# An antibody Fv against a helix-hairpin-helix protein

The binder covers a surface of the helix-hairpin-helix domain-containing protein from Congzhengia where an extended loop runs beside short helices. Valine, proline, methionine and leucine lie there among exposed backbone groups and charged side chains.

Target sequence: MQNVNRSVIMQPENDVTFDQPQPEAVQSAVPQVININTATKEELMLLSGIGADKAEKIIEYREKEPFKKPKDITKVKGIGEKTYEALADKICVE

Starting Fv: VH: QVQLQQSGAEVKKPGSSVKVSCKASGGNFRNNDISWVRQAPGQGLEWMGGIAGYDGTANYAQKFQGRVTITADESTSTAYMELSSLRSEDTAVYYCAQSQPGIVVIEYWGKGTLVTVSS VL: SYVLTQPPSASGTPGQRVAISCSGSNSNDGDQPIHWYQQLPGAAPKLLIYSSSRRLSGVPDRFSGSNSGTSASLAISRLQSEDEADYYCAAYDDSAASFVFGGGTKVTVL

Structure prediction before any mutation:
């Protein structure tokens, strides 16, 4: 499968959820950009420098106020300018 | 599609050093992250270290700290891993592997370079 | 340092389902993104599953991944002879800035 957005490809395997077992997971490419307003904790942790604690803090921050621009990730405690510079091309807000 | 071309097999004596190269083609080398992973005969995969393409920062597994140096040359799209003070237990296949910059998933692998350390 | 533990082997006959566990040294591994690699005999490893359950393009749908609160799992349904390989789980340890592989599981198709 070819997908001009993100993938080169594909049909998925099952993704385990408590609400709804999926019959077939959608095939996907490793993401080139991660939306910091909508990404799951696990997806945020794909970002270099973003461990479990920082991912939780990103989620806590966006629940109060969505990020308006990618650089606003630096408003999250523990995420400074150097971390943002490493991630700037890999995050979006929509 | 990214292709990673590694230098050829090497035979080394204990106490010497080896430098393995990894040239990227068919994709964006700029800002991509390169990891080095080794596999001794009959053994599992062992991450040695990596280099961030964004700023050239290298990180090393604790086991290899002080013996391994990872570098990159953007102009030739080539990463290098140098392992010093070789011992017989360093006999292994050495893989380079690529991640997108800032994404901590190793995605594409080279074919490996066999390094044999013997007297 | 962070350690990933896998069984050393697993086996099944063609058509069966085989599952491989992967446990981190942290008991709350349900949130840890776990990646899975296949290494066919004589070949370099190849990414199958990333972020616990995301199957890469070109990987057959009989490969699936999951992550519960205690461990991650790779399942191979409808086992085929070409699935005979070594399988590795992996994760990034952010605190050590290090990528970590499990010890590997040799899957044998009987």
């Amino acid at each position: 499968m070819q997908n001009v957005n993100r993938s080169v490809i594909m049909q998925p395997e099952n993704d385990v959820t408590f609400d709804q077992p999926q019959p077939e997971a959608v095939q996907s490419a490793v993401p080139q950009v991660i939306n910091i307003n909508t990404a799951t904790k696990e997806e945020l942790m794909l970002l270099s420098g973003i461990g479990a604690d920082k991912a939780e803090k990103i989620i806590e921050y966006r629940e109060k106020e969505p990020f308006k621009k990618p650089k606003d990730i630096t408003k999250v405690k523990g995420i400074g300018e150097k971390t943002y510079e490493a991630l700037a091309d890999k995050i979006c807000v929509e | 599609q990214v292709q990673l071309q590694q230098s050829g097999a090497e035979v080394k004596k204990p106490g010497s050093s080896v430098k393995v190269s990894c040239k990227a083609s068919g994709g964006n080398f700029r800002n991509n992250d390169i990891s080095w992973v080794r596999q001794a005969p009959g053994q599992g995969l062992e991450w040695m270290g990596g280099i961030a393409g964004y700023d050239g920062t290298a990180n090393y597994a604790q086991k290899f700290q002080g013996r391994v140096t990872i570098t990159a040359d953007e102009s030739t799209s080539t990463a290098y891993m140098e392992l010093s003070s070789l011992r017989s237990e360093d006999t292994a296949v050495y893989y380079c592997a690529q991640s997108q910059p800032g994404i901590v998933v190793i995605e594409y692998w080279g074919k490996g370079t066999l390094v044999t350390v013997s007297s | 340092s962070y350690v990933l533990t896998q069984p050393p082997s697993a086996s099944g006959t063609p058509g069966q389902r085989v599952a491989i566990s992967c446990s981190g040294s942290n008991s709350n591994d349900g949130d840890q993104p776990i990646h899975w690699y296949q290494q066919l005999p004589g070949a370099a490893p190849k990414l199958l599953i990333y972020s616990s359950s995301r199957r890469l393009s070109g990987v057959p749908d009989r490969f699936s991944g999951s992550n519960s609160g205690t461990s991650a799992s790779l399942a191979i349904s409808r086992l085929q002879s070409e699935d005979e390989a070594d399988y590795y789980c992996a994760a990034y340890d952010d605190s050590a800035a290090s990528f970590v592989f499990g010890g590997g599981t040799k899957v044998t198709v009987l």

Every structure and binding outcome here comes from computation, with none measured. Binder residues are marked heavy or light, all others belong to the target, and numbering is sequential along each chain. Each candidate is made from, and compared with, the parent sequence, the best design up to that point. Swaps carry forward only where stated.

## CDR-H3 and the surrounding loops

Candidate 1. Heavy G102 and V104 form backbone hydrogen bonds with target S48 and L46 respectively, and the valine rests against both. True or false: heavy G102Y + V104A changes predicted binding very little.

Result: False; predicted binding deteriorates sharply, and no reliable pose emerges. Tyrosine may crowd the backbone pairing, while alanine may leave L46 poorly covered.

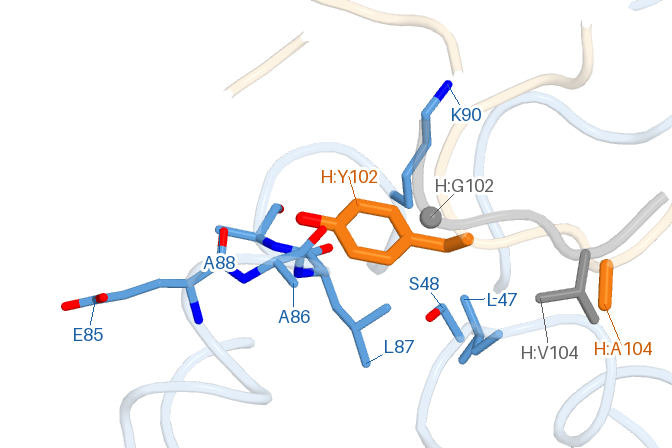
Heavy G102Y + V104A overlaid on the parent's pose near target S48, A86 and L87, with old side chains gray, new ones orange and target residues blue. Dashes in these pictures mark polar contacts in a single prediction; the description keeps to bonds found in a majority of the models.

Candidate 2. Heavy V105 touches target V30. Light Y50 lies along A29, V30 and P31 and hydrogen-bonds to S28 and A29. What's the binding verdict on heavy V105F + light Y50L?

Result: Unfavorable: much weaker predicted binding, with no dependable placement. Leucine lacks tyrosine's ring and hydroxyl, and phenylalanine may be too large beside V30.

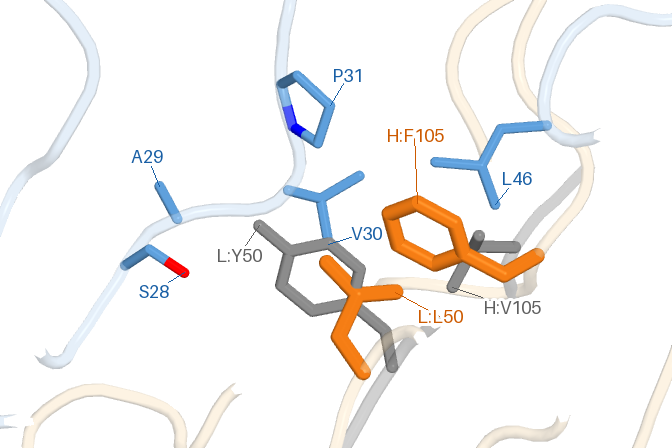
Heavy V105F + light Y50L overlaid on the parent's pose, with target S28 to P31 and L46.

Candidate 3. Light S52 hydrogen-bonds to target E42, and light Y92 grazes S48. Briefly: light S52N + Y92L and binding?

Result: Impairs it greatly in the prediction, leaving the pose uncertain. Asparagine may not reproduce serine's short bond, or the tyrosine may support neighboring loops.

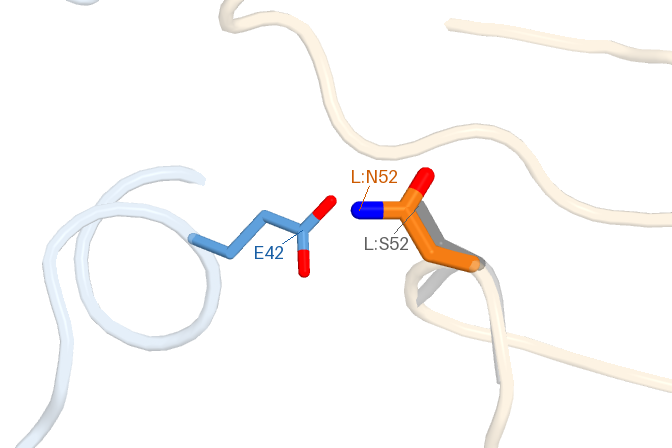
Light S52N overlaid on the parent's pose beside target E42.

Candidate 4. Light S51 brushes target E42 and L46, while light S53 has no stable contact. Is it true that light S51K + S53R would leave binding unaffected?

Result: No, predicted binding would drop steeply, and no trustworthy pose appears. Positive charges seem suited to E42 and E43, but such long side chains may not fit.

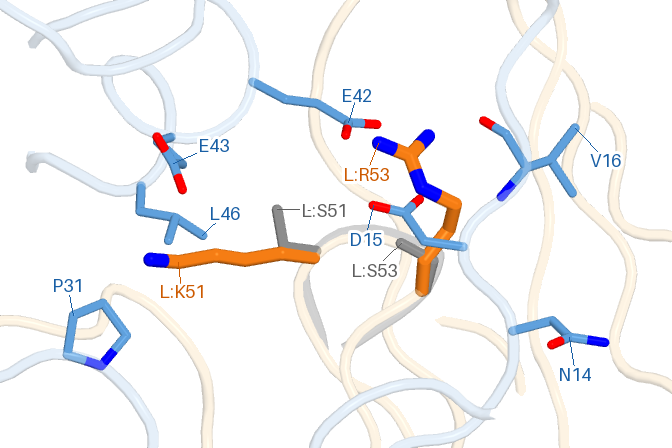
Light S51K + S53R overlaid on the parent's pose near target E42, E43 and L46.

Candidate 5. Heavy Y54 leans on target E85 and A86. Light D94 touches G49 and G51 and bonds to the G49 backbone. True or false: heavy Y54N + light D94Y changes binding very little.

Result: False; modelled binding deteriorates. In a shifted pose, light Y94 bonds to the backbone of M45, L47 and I50, but heavy N54 loses hold of the target. That loss may outweigh the new bonds.

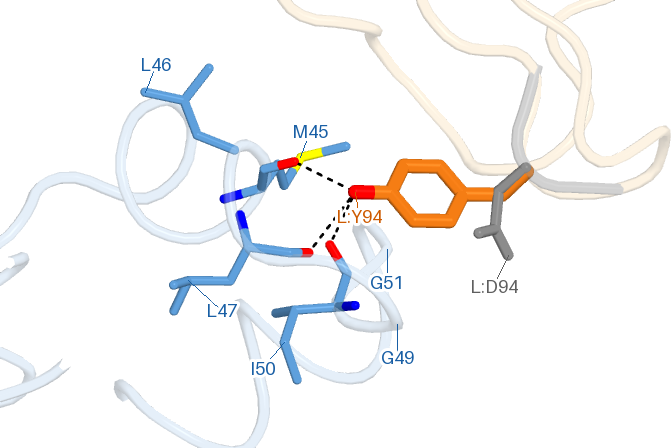
Light D94Y with target M45 to L47 and G49 to G51.

Candidate 6. Heavy E107 rests against target V30, and light S53 has no regular partner. What's the binding verdict on heavy E107L + light S53H?

Result: Unfavorable: weaker predicted binding. Heavy L107 keeps V30, and light H53 skims A25, V26 and E42. The pose moves, adding contacts with I34 and V26 but breaking the heavy Q100 bond to K90, which may matter more.

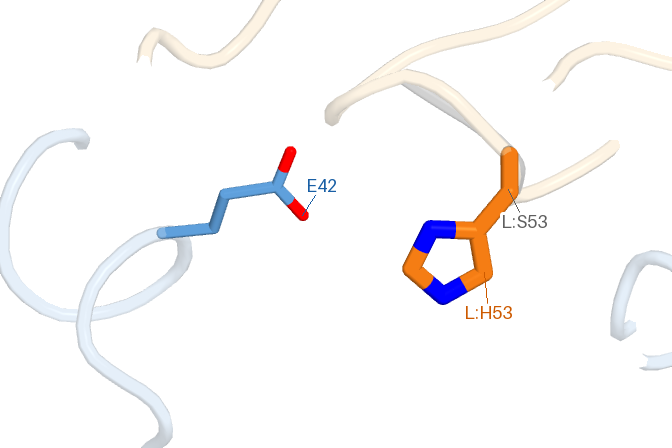
Light S53H beside target E42.

Candidate 7. Heavy N31 has no lasting contact, and heavy P101 sits against target K90. Briefly: heavy N31K + P101K and binding?

Result: Improves it greatly, as computed, and both swaps enter the parent sequence. Heavy K101 hydrogen-bonds to the backbone of E85 and A86, while heavy K31 just reaches K90. The pose shifts, costing heavy Y54 and light D94 some packing. Lysine plausibly suits the free carbonyl oxygens near a helix end, though neither swap is tested alone.

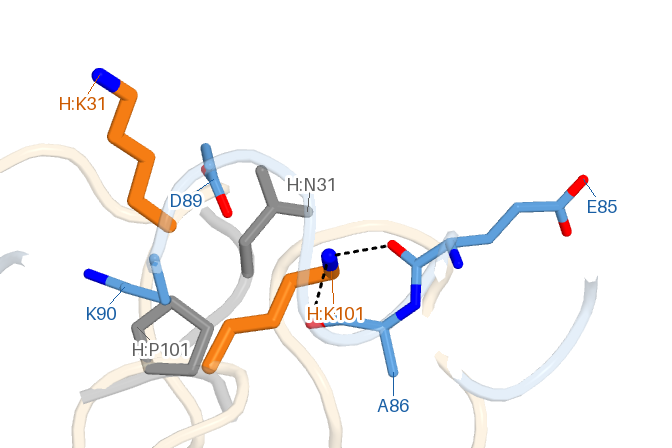
Heavy N31K + P101K with target E85, A86, D89 and K90.

## CDR-L1 and the target's extended loop

Candidate 8. Neither light D29 nor light A96 steadily contacts the target. Is it true that light D29I + A96L would leave binding unaffected?

Result: No, predicted binding would rise, and both swaps carry forward. Neither new residue engages the target, but light D31 now meets G51 and hydrogen-bonds to the A52 backbone, while light D94 loses its G49 bond. The benefit is probably indirect, through loop shape.

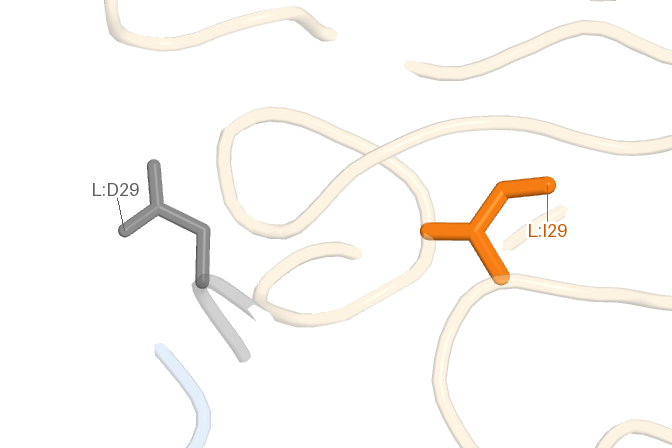
Light D29I, with no target residue close enough to draw.

Candidate 9. Light P33 rests on target M45 and L46. Light Y50 covers A29 to P31 and L46 and bonds to the A29 backbone. True or false: light P33T + Y50D changes binding very little.

Result: False; computed binding deteriorates severely. Light T33 bonds to the M45 backbone, but light D50 retains only L46, and the shifted pose loses bonds to A86 and A52. A small charged group is probably a poor substitute for a ring on this nonpolar stretch.

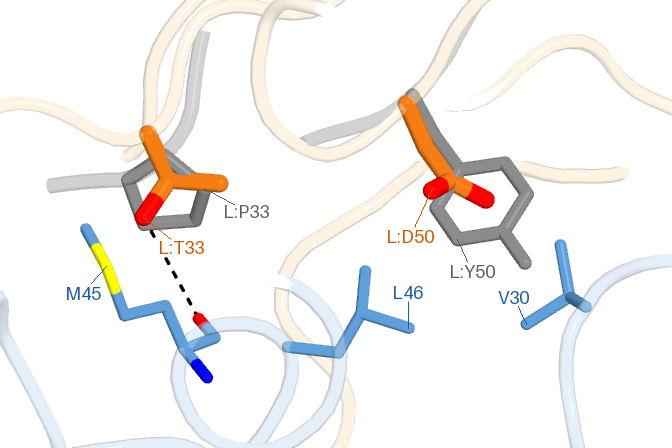
Light P33T + Y50D with target V30, M45 and L46.

Candidate 10. Heavy E107 touches target V30, and light L56 grazes Q27 through V30. What's the binding verdict on heavy E107I + light L56F?

Result: Unfavorable: weaker modelled binding. Both new residues meet V30, but the pose shifts and heavy Q100 stops resting against Q32. Extra hydrophobic bulk around V30 may displace its neighbors.

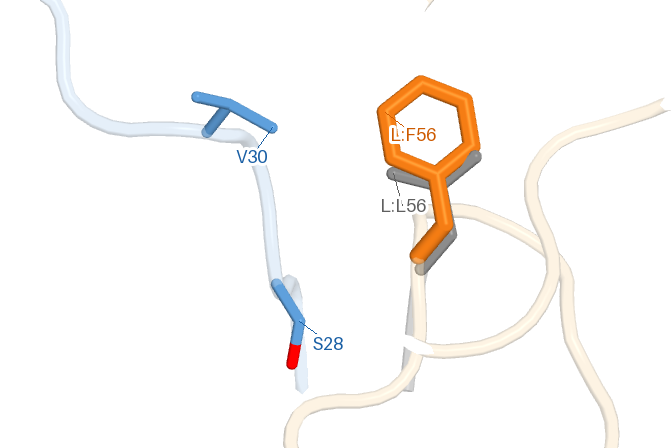
Light L56F with target S28 and V30.

Candidate 11. Light Q32 brushes target M45 and G51, while light P33 sits on M45 and L46. Briefly: light Q32K + P33K and binding?

Result: Impairs it badly, by prediction. Light K32 skims M45, and light K33 contacts E42 and M45, bonding to the E42 backbone. Light D94 regains its G49 bond, but light D31 loses G51 and A52. Proline may hold the loop in the shape those contacts need.

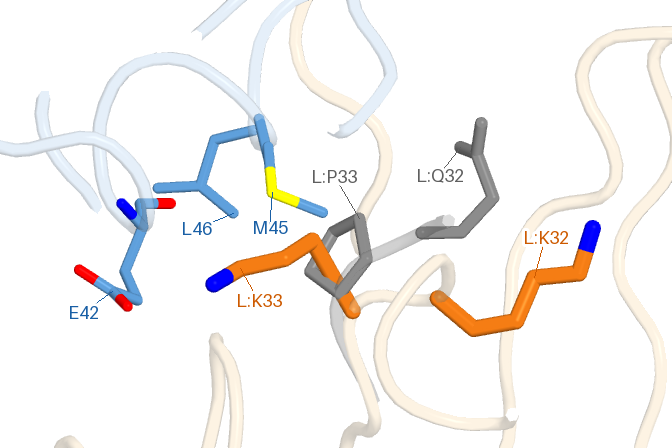
Light Q32K + P33K with target E42, M45 and L46.

Candidate 12. Heavy Q100 touches target Q32 and hydrogen-bonds to K90 and the P31 backbone. Light S57 pairs backbones with S28. Is it true that heavy Q100R + light S57G would leave binding unaffected?

Result: No, expected binding would drop. Heavy R100 bonds along the V30 to Q32 backbone but loses K90, and light G57 only grazes Q27 and S28. The altered pose gains packing elsewhere yet loses bonds to A86, A52 and A29. Glutamine can accept a hydrogen bond from lysine and arginine cannot, which may contribute.

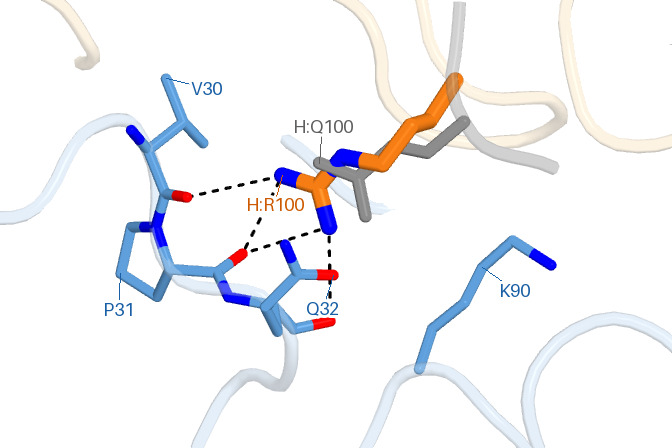
Heavy Q100R with target V30, P31, Q32 and K90.

## CDR-L2 and the target's L46 to A52 stretch

Candidate 13. Light S51 lightly touches target E42 and L46, as light S53 does A25. True or false: light S51G + S53T changes binding very little.

Result: True; predicted binding is about the same, and the parent sequence stays. Light G51 still grazes L46, light T53 has no steady partner, and heavy Q100 gains packing against K90. These serines apparently contribute little.

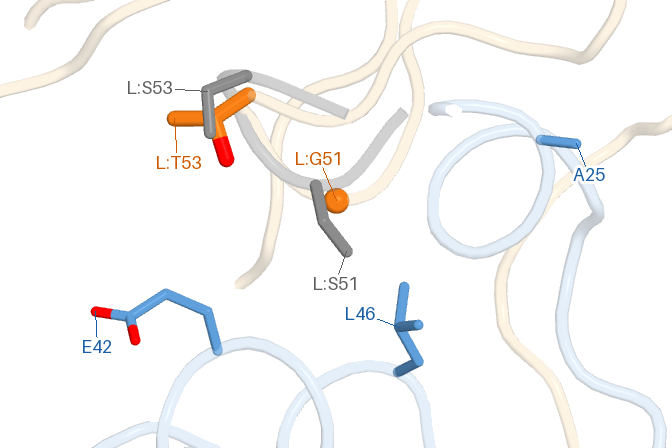
Light S51G + S53T with target A25, E42 and L46.

Candidate 14. Light D31 touches target G51 and bonds to A52 through both backbone and side chain. Light L56 skims Q27 through V30. What's the binding verdict on light D31L + L56I?

Result: Unfavorable: weaker computed binding. Light L31 keeps only the backbone pairing, and light I56 brushes S28 and V30. Leucine cannot supply aspartate's side-chain hydrogen bond, a likely cost.

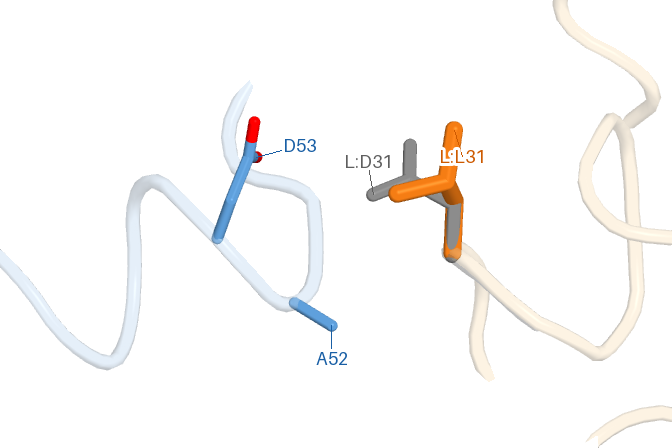
Light D31L with target A52 and D53.

Candidate 15. Heavy V105 meets target V30, and light D31 holds G51 and A52. Briefly: heavy V105P + light D31L and binding?

Result: Impairs it greatly, as modelled. Heavy P105 touches V30 and L46, and new bonds reach the V30 backbone. However, light L31 disengages, and packing is lost elsewhere at S48, L46 and A29. Proline may distort CDR-H3, compounding the loss of the aspartate.

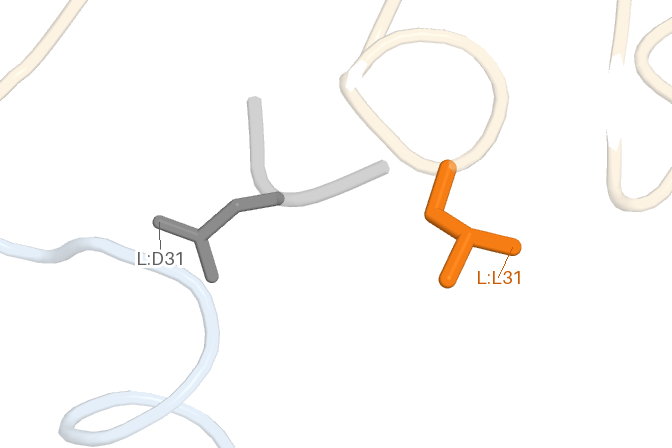
Light D31L, with no target residue near enough to show.

Candidate 16. Light L56 grazes target Q27 through V30, and light F99 has no stable contact. Is it true that light L56A + F99W would leave binding unaffected?

Result: No, predicted binding would rise, and both swaps join the parent sequence. The pose shifts, but neither new residue steadily touches the target, so the contacts do not explain the gain.

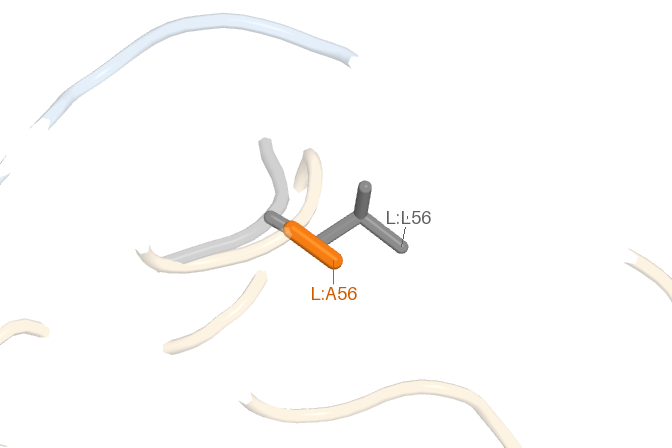
Light L56A, with no target residue within drawing range.

Candidate 17. Light S51 now rests against target L46, and light S53 brushes P23, A25 and V26. True or false: light S51N + S53N changes binding very little.

Result: True, as predicted, so the parent sequence stays. Light N51 keeps L46 and bonds to the E42 backbone, while light N53 has no lasting contact. The pose moves and light R54 loses packing against E43, perhaps offsetting the new bond.

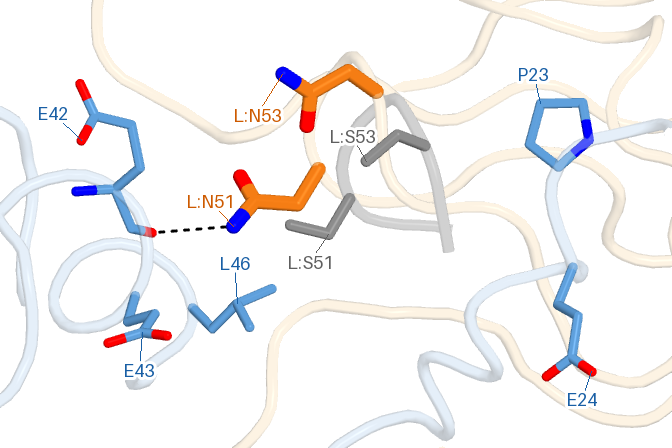
Light S51N + S53N with target P23, E24, E42, E43 and L46.

Candidate 18. Heavy G102 pairs backbones with target S48, and light D31 engages G51 and A52. What's the binding verdict on heavy G102Q + light D31K?

Result: Unfavorable: weaker predicted binding. Heavy Q102 keeps the pairing and nestles against S48, A86 and L87. In the shifted pose, light K31 only skims M45, G51 and A52, and heavy K101 loses its A86 bond. The lost hydrogen bonds probably outweigh the added packing.

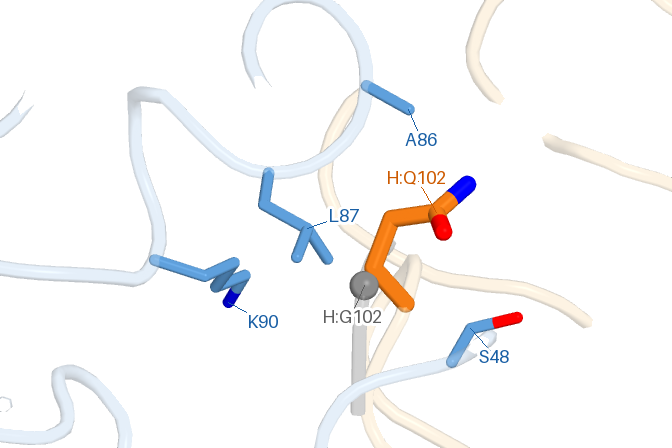
Heavy G102Q with target S48, A86, L87 and K90.

## The whole interface

The best design is candidate 16, carrying heavy N31K + P101K and light D29I + L56A + A96L + F99W. It is predicted to bind far better than the starting Fv, with a confidently modelled interface.

Final Fv: VH: QVQLQQSGAEVKKPGSSVKVSCKASGGNFRKNDISWVRQAPGQGLEWMGGIAGYDGTANYAQKFQGRVTITADESTSTAYMELSSLRSEDTAVYYCAQSQKGIVVIEYWGKGTLVTVSS VL: SYVLTQPPSASGTPGQRVAISCSGSNSNIGDQPIHWYQQLPGAAPKLLIYSSSRRASGVPDRFSGSNSGTSASLAISRLQSEDEADYYCAAYDDSLASWVFGGGTKVTVL

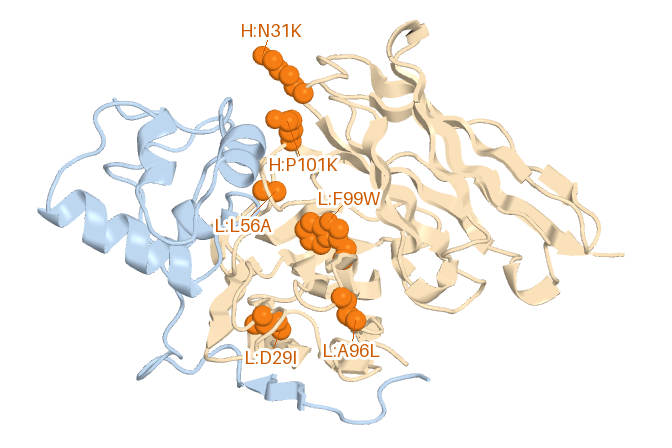
The final complex, with the target pale blue, the binder pale orange and side chains that differ from the start as orange spheres.

Because the swaps come in pairs, preferences at single positions remain inferences. In CDR-H3, the predictions favor engaging the target's backbone: glutamine at heavy 100 bridging P31 and the K90 side chain, lysine at heavy 101 reaching A86, and heavy G102 and V104 pairing with S48 and L46. Heavy I103 and V105 add compact hydrophobic contact with K90 and V30.

On the light chain, they favor aspartate at 31 for the A52 backbone, proline at 33 against M45 and L46, and tyrosine at 50 along S28 to P31. Light R54 forms a salt bridge with E43, though no swap tests it. Light 51 and 53 tolerate small neutral residues, and positions without direct contact can also help.

The predictions argue against long cations at light 51 and 53 together, hydrophobic replacements for heavy E107, added bulk at heavy 102 or around target V30, and new contacts that cost the existing hydrogen bonds to A52, A86 or K90.